Editing a nanobody against a bacterial plasmid stabilization protein

The target is a bacterial plasmid stabilization protein: MNNTTHYENVNFLRELAENLPRIMPSDNATRNAELLQRLANEELAQAEYEERVRAKVAIARADSRPGITTEQLRQQLQNRYQALRDDV

The starting nanobody, numbered sequentially along its chain, is: EVQLVESGGGLVQPGRSLTLSCAASGFTFSIYFMGWYRQAPGKQRELVAAIVNSVALYADSVKGRFTISRDNAKNSIYLQMNSLRPEDTALYYCAKSERYRLSDFINGNMDYWGQGTQVTVSS

All structures and outcomes described here are computed predictions, and none has been measured.

The first variant carries V52I in CDR2 and is predicted to stabilize the complex relative to the starting design. Valine rests against L36 in a target helix, and isoleucine keeps that partner. Its extra carbon probably fills the hydrophobic space more fully while preserving the branched shape. This variant becomes the baseline.

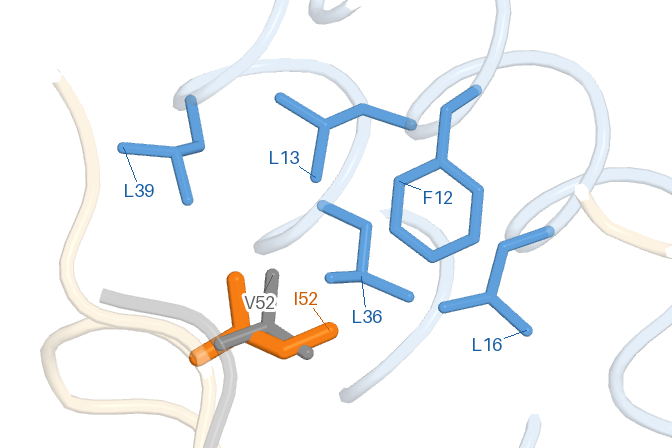
V52I among target F12, L13, L16, L36 and L39, with the old side chain gray, the new one orange and target residues blue. Each close-up shows one of several predicted models, with close polar atoms joined by dashes; a bond that most other predictions lack is treated as absent in the text.

S54E, A56T and Y58M, all in CDR2, together are predicted to stabilize the complex. Position 54 has no lasting contact before or after, and 58 still only grazes target M24. T56, however, turns a marginal contact with target N32 into a backbone hydrogen bond. Elsewhere, binder I52 reaches target F12 and binder Y100 gains a backbone hydrogen bond to target N9, while binder F105 leaves target M24. The loops may be settling differently, but no single edit can take the credit. All three are carried forward.

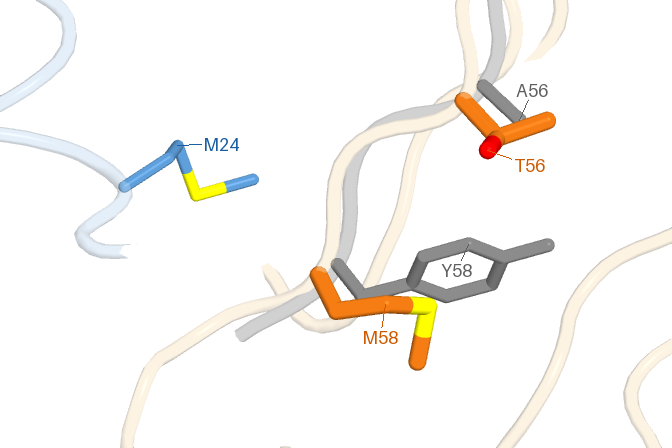
A56T and Y58M, shown with target M24.

With F105W in CDR3, the prediction is a strongly destabilized complex. Phenylalanine lies against target F12 and L16, whereas tryptophan keeps L16 and exchanges F12 for I23 and M24. Binder Y100 also loses its backbone hydrogen bond to target N9, suggesting that the larger ring displaces the loop. The baseline keeps F105.

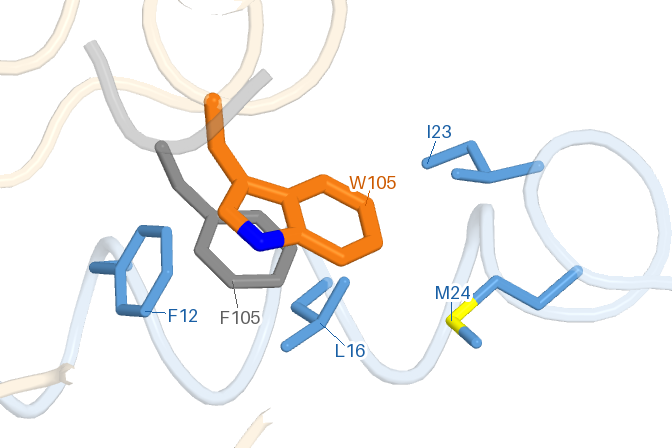
F105W with target F12, L16, I23 and M24.

Y100F removes a hydroxyl from CDR3 and is predicted to destabilize the complex. The ring stays on target F12, which binder F33 now also meets, but the backbone hydrogen bond to target N9 gives way to simple packing. The hydroxyl may help position this residue on a partly polar surface, so tyrosine stays.

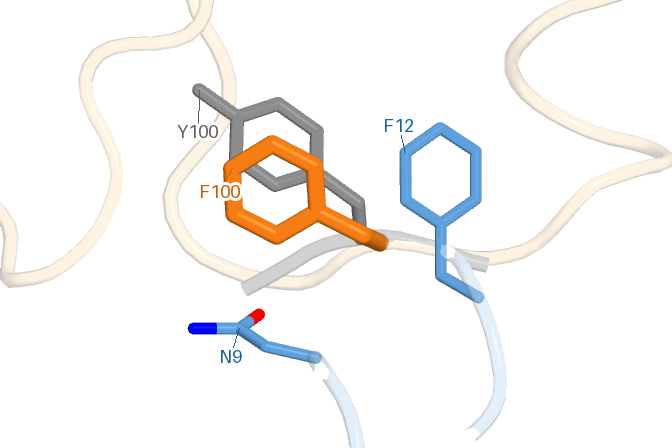
Y100F beside target N9 and F12.

Nearby in CDR3, E98Y is predicted to destabilize the complex and is dropped. E98 makes a backbone hydrogen bond to target N9, while tyrosine only brushes target T5 and N9. The backbone bond from binder Y100 to that asparagine disappears too, so the bulky ring probably alters the path of the main chain.

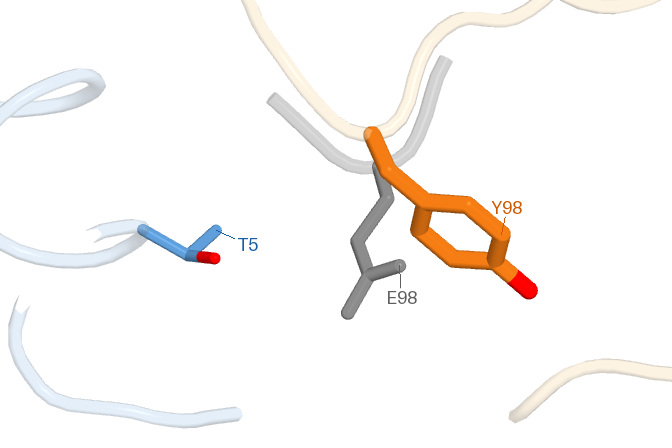
E98Y near target T5.

The next variant combines M58V in CDR2 with E98H and I106W in CDR3, and is predicted to destabilize the complex severely. In the baseline, M58 skims target M24, E98 bonds to target N9, and I106 leans on target I23. The edited nanobody cannot be placed reliably on the target, leaving no new contacts from which to assign blame. None of the edits is kept.

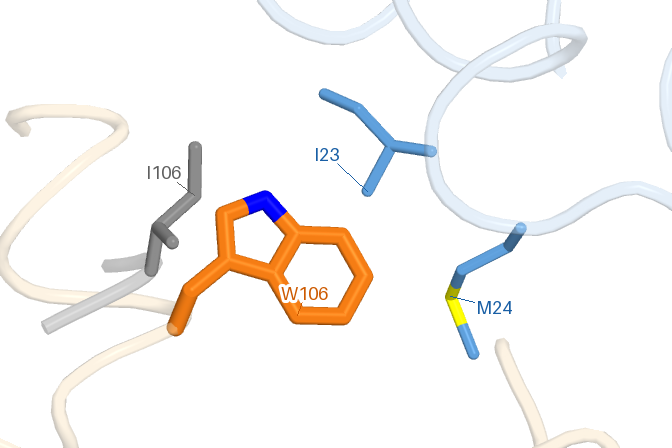
I106W with target I23 and M24.

Making I52L in CDR2 along with R99N and Y100N in CDR3 gives a large predicted destabilization. L52 has only glancing contacts where isoleucine sat against target F12, and N99 gives up the salt bridge to target E8. N100 still meets target F12 and hydrogen-bonds to target N9. Binder F33 also reaches F12, but binder S30 loses its hydrogen bond to target E43. Lost charge pairing and looser packing could both contribute. The baseline stands.

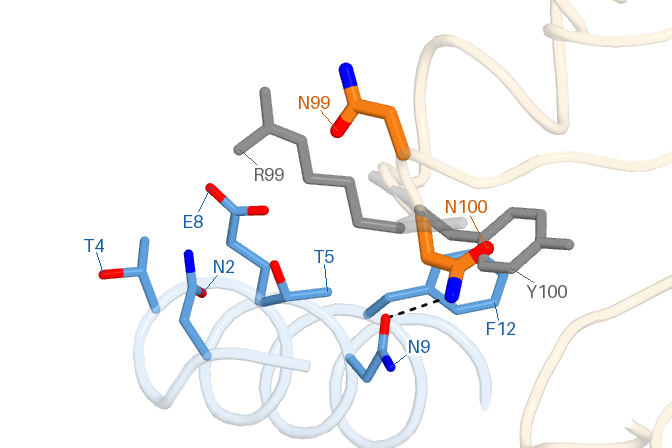
Y100N and R99N with target N2, T4, T5, E8, N9 and F12.

V55P in CDR2 is predicted to destabilize the complex greatly. Valine covers target N32, L35 and L36, while proline shifts along that helix to L35, L36 and L39. The hydrogen bond from binder S30 to target E43 is also lost. Proline is nonpolar too, but it restricts the backbone and lacks an amide hydrogen, which may distort the loop. Valine is retained.

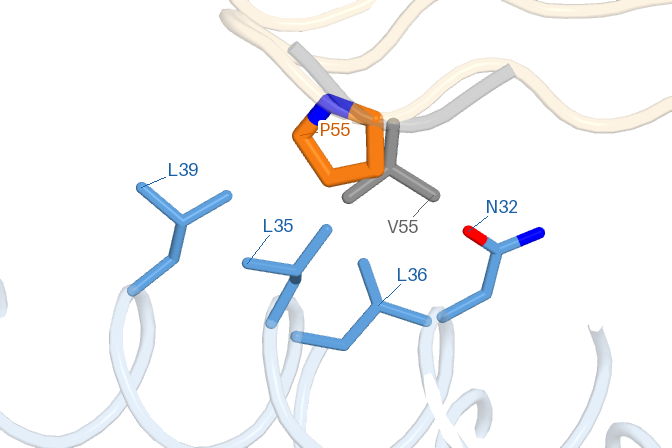
V55P against target N32, L35, L36 and L39.

S30Q in CDR1, L57R in CDR2 and R99H in CDR3 are jointly predicted to destabilize the complex by a wide margin. The original residues supply, respectively, a hydrogen bond to target E43, packing against target L20, M24 and N32, and the salt bridge to target E8. No dependable arrangement emerges for the variant, which is discarded. Placing arginine in a largely hydrophobic patch is a plausible cost, although it cannot be separated from the other edits.

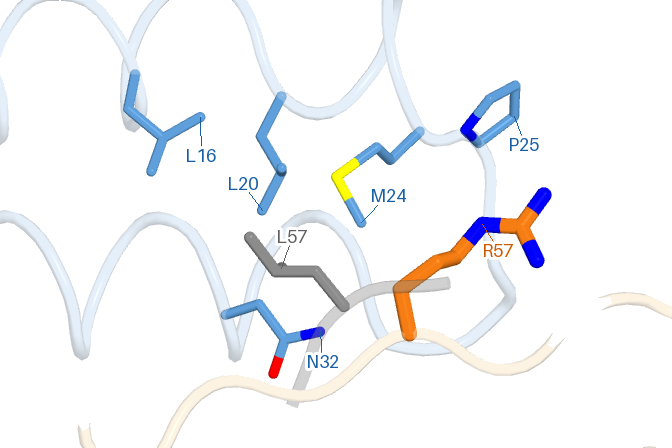
L57R amid target L16, L20, M24, P25 and N32.

In CDR3, I106L is predicted to stabilize the complex. Both isomers contact target I23. Framework residue K63 gains a hydrogen bond to the backbone of target P25, while binder L102 loses contact with target N19. The different branching may let the nanobody sit closer to the target's loop, though the local contact alone does not explain the gain. L106 enters the baseline.

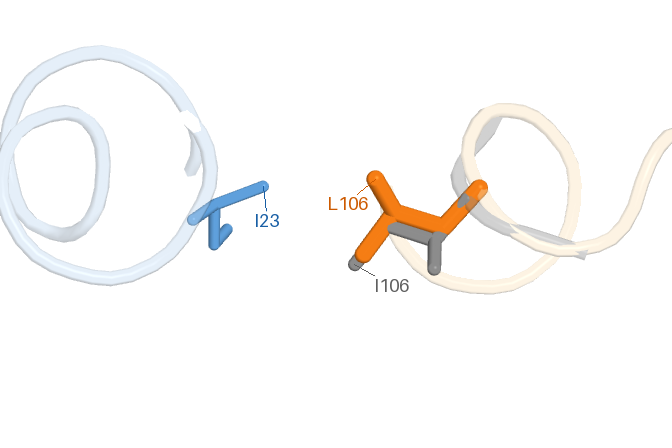
I106L next to target I23.

The CDR3 edit L102W is predicted to destabilize the complex sharply. Leucine fits against target E15 and L16, and with tryptophan there is no trustworthy model of the bound state. An indole may simply be too large to lie against this stretch of helix. The baseline keeps leucine.

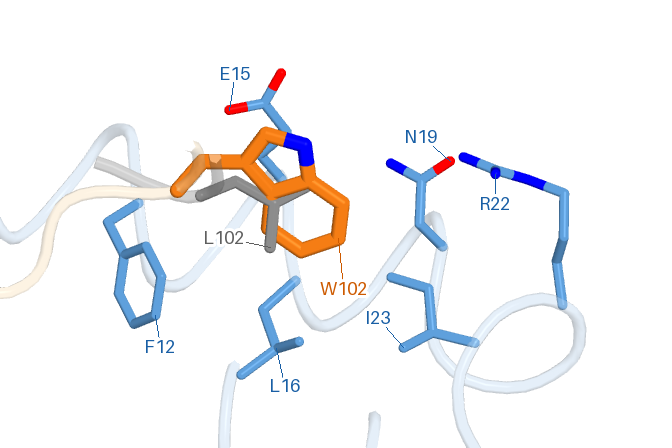
L102W with target F12, E15, L16, N19, R22 and I23.

One residue along, S103E is predicted to leave the stability of the complex essentially unchanged. Neither serine nor glutamate makes a persistent contact with the target, so the added charge presumably faces solvent. The edit is not carried forward.

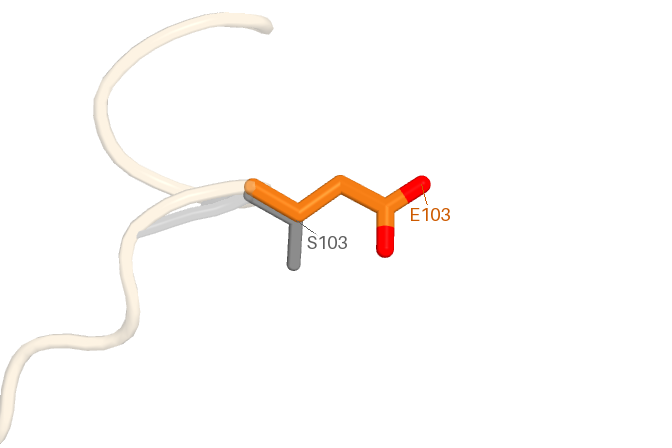
S103E, with no target residue close enough to be drawn.

For I31L in CDR1, predicted stability is about the same as in the baseline. Isoleucine contacts target L39, whereas leucine turns to target N9 and L13. This looks like an even trade between packing partners, and I31 stays.

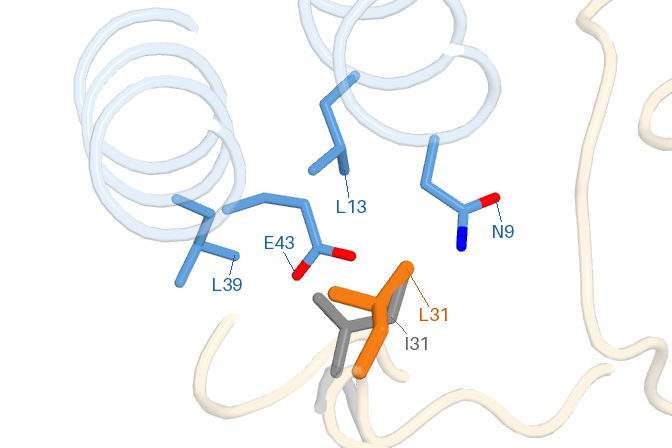
I31L among target N9, L13, L39 and E43.

F105L in CDR3 is predicted to destabilize the complex heavily and is set aside. It removes the ring that rests on target F12 and L16, and the variant cannot be positioned with confidence. Since tryptophan also fares badly here, the site seems to need phenylalanine's particular size and flat shape as well as its hydrophobicity.

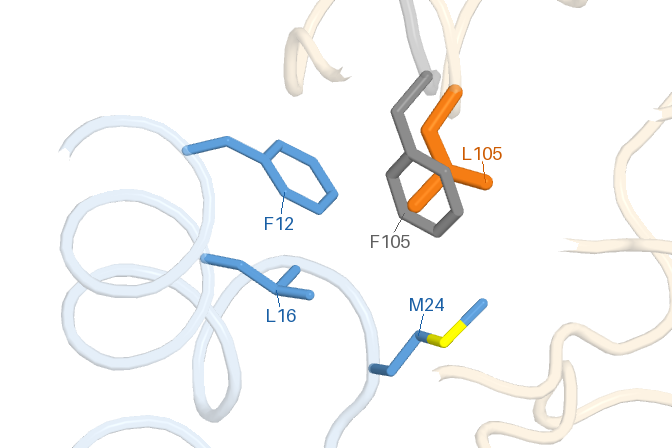
F105L with target F12, L16 and M24.

A variant with F29N and F33L in CDR1 and L106V in CDR3 is predicted to stabilize the complex. F29 has no regular partner, but N29 hydrogen-bonds to target N9. L33 settles against target F12, which F33 only grazes, and V106 keeps the contact with target I23. Binder S30 also gains a hydrogen bond to target N9, and binder L57 meets target N32. In exchange, binder I52 leaves target F12, and binder K63 and E98 lose their bonds to target P25 and N9, respectively. CDR1 appears to take on more of the interface, although the edits' separate effects are unknown. All three join the baseline.

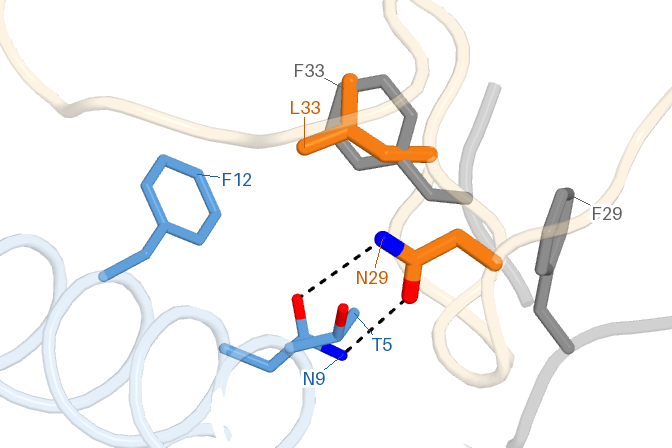
F29N and F33L with target T5, N9 and F12.

Combining L33V in CDR1, A59F in CDR2 and V106Y in CDR3 is predicted to destabilize the complex. The shorter V33 no longer reaches target F12. F59 lies against target I23 and M24, where alanine only skims M24, and Y106 stays on I23. Binder N29 and R99 add packing with target M1 and E8, but binder I31 loses target E43, framework L47 loses target M24, and binder T56 loses its backbone bond to target N32. The new rings may push the nanobody out of position, or the shortening at 33 may be the cost. The baseline is unchanged.

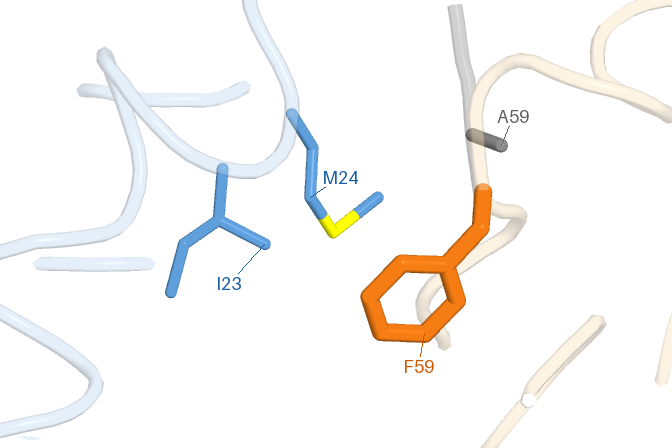
A59F beside target I23 and M24.

The CDR3 edits Y100S, L102K and F105M bring a large predicted destabilization of the complex. In the baseline, these positions together cover target N9, F12, E15, L16, N19 and I23, and their replacements make only faint contacts. Binder V55 and T56 also let go of target N32. The loop has probably lost the hydrophobic surface that holds it to the helix, and none of the edits is retained.

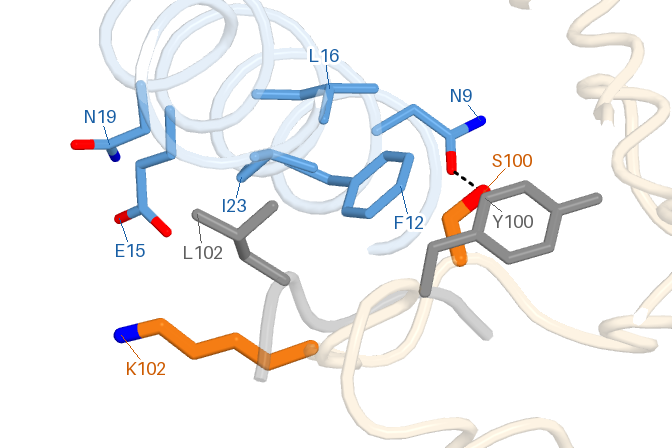
Y100S and L102K with target N9, F12, E15, L16, N19 and I23.

Together, I31T in CDR1, N53F in CDR2 and F105W in CDR3 are predicted to destabilize the complex strongly. Beforehand, I31 contacts target N9, L13, L39 and E43, N53 contacts target L39, and F105 contacts target F12 and L16. Afterward, the nanobody has no reliable placement. F105W alone is very costly on an earlier baseline and could account for this, so little can be concluded about the other edits. All are dropped.

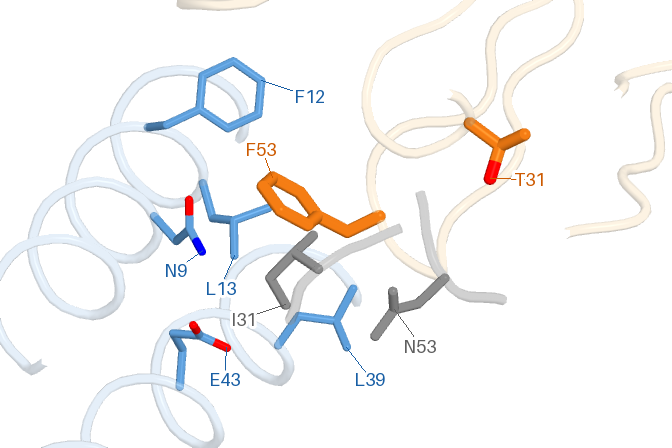
N53F and I31T with target N9, F12, L13, L39 and E43.

Y100G in CDR3 is predicted to leave the complex far less stable. Tyrosine rests against target N9 and F12, while glycine offers only a backbone hydrogen bond to N9. Binder I52 regains target F12, but binder I31 loses target L13 and E43. The backbone bond apparently cannot replace the ring, and glycine may also loosen the loop. Y100 stays.

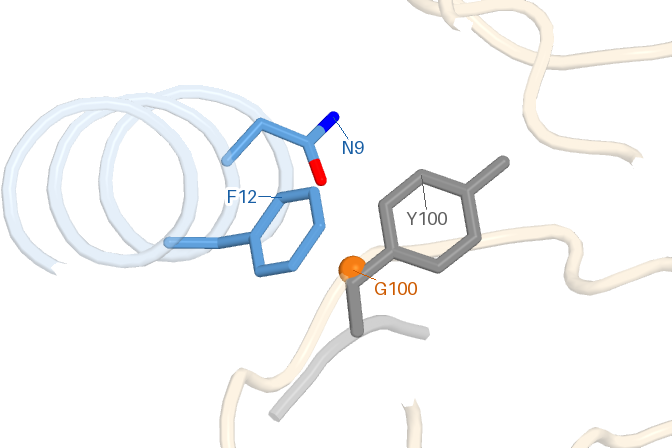
Y100G beside target N9 and F12.

The best design overall carries F29N, F33L, V52I, S54E, A56T, Y58M and I106V, the last reached by way of leucine. It is predicted to form a far more stable complex than the starting nanobody, and its interface is modelled with confidence.

Its sequence is: EVQLVESGGGLVQPGRSLTLSCAASGFTNSIYLMGWYRQAPGKQRELVAAIINEVTLMADSVKGRFTISRDNAKNSIYLQMNSLRPEDTALYYCAKSERYRLSDFVNGNMDYWGQGTQVTVSS

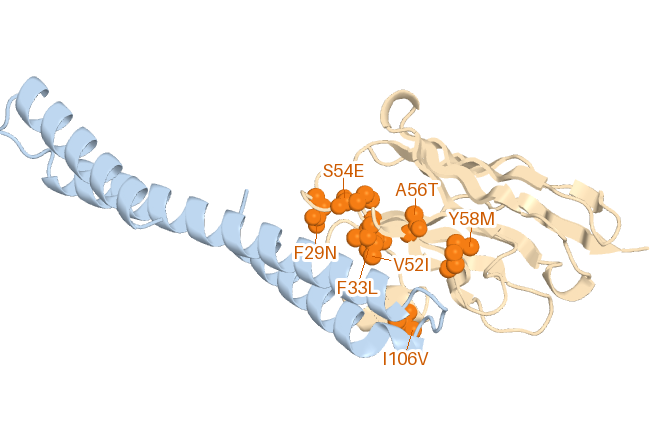
The whole final complex, with the target pale blue, the binder pale orange and side chains that differ from the start as orange spheres.

The predictions favor a binder that covers this target's hydrophobic helical surface with closely sized side chains. In CDR3, that means tyrosine at 100 against target N9 and F12, leucine at 102 along target E15, L16, N19 and I23, phenylalanine at 105 against target F12 and L16, and a modest aliphatic residue at 106 beside target I23. In CDR2, they favor isoleucine at 52 and valine at 55 around target L36, with leucine at 57 against target L20 and M24. In CDR1, aliphatic residues at 31 and 33 extend the coverage, and 31 accepts either isoleucine or leucine.

Polar contacts border this core in the favored design, though none is tested in isolation. Binder N29 and S30 hydrogen-bond to target N9, S30 also bonds to target E43, and binder T56 makes a backbone bond to target N32. Binder R99 and K63 form salt bridges with target E8 and D27, respectively.

The predictions argue against tryptophan at 102 or 105, leucine at 105, proline at 55, tyrosine at 98, and trimming Y100 even by its hydroxyl. Combinations that put a charge at 57 or 102 also fare poorly. They lean toward small adjustments of aliphatic shape and added hydrogen bonds at the rim, with Y100, L102 and F105 left in place.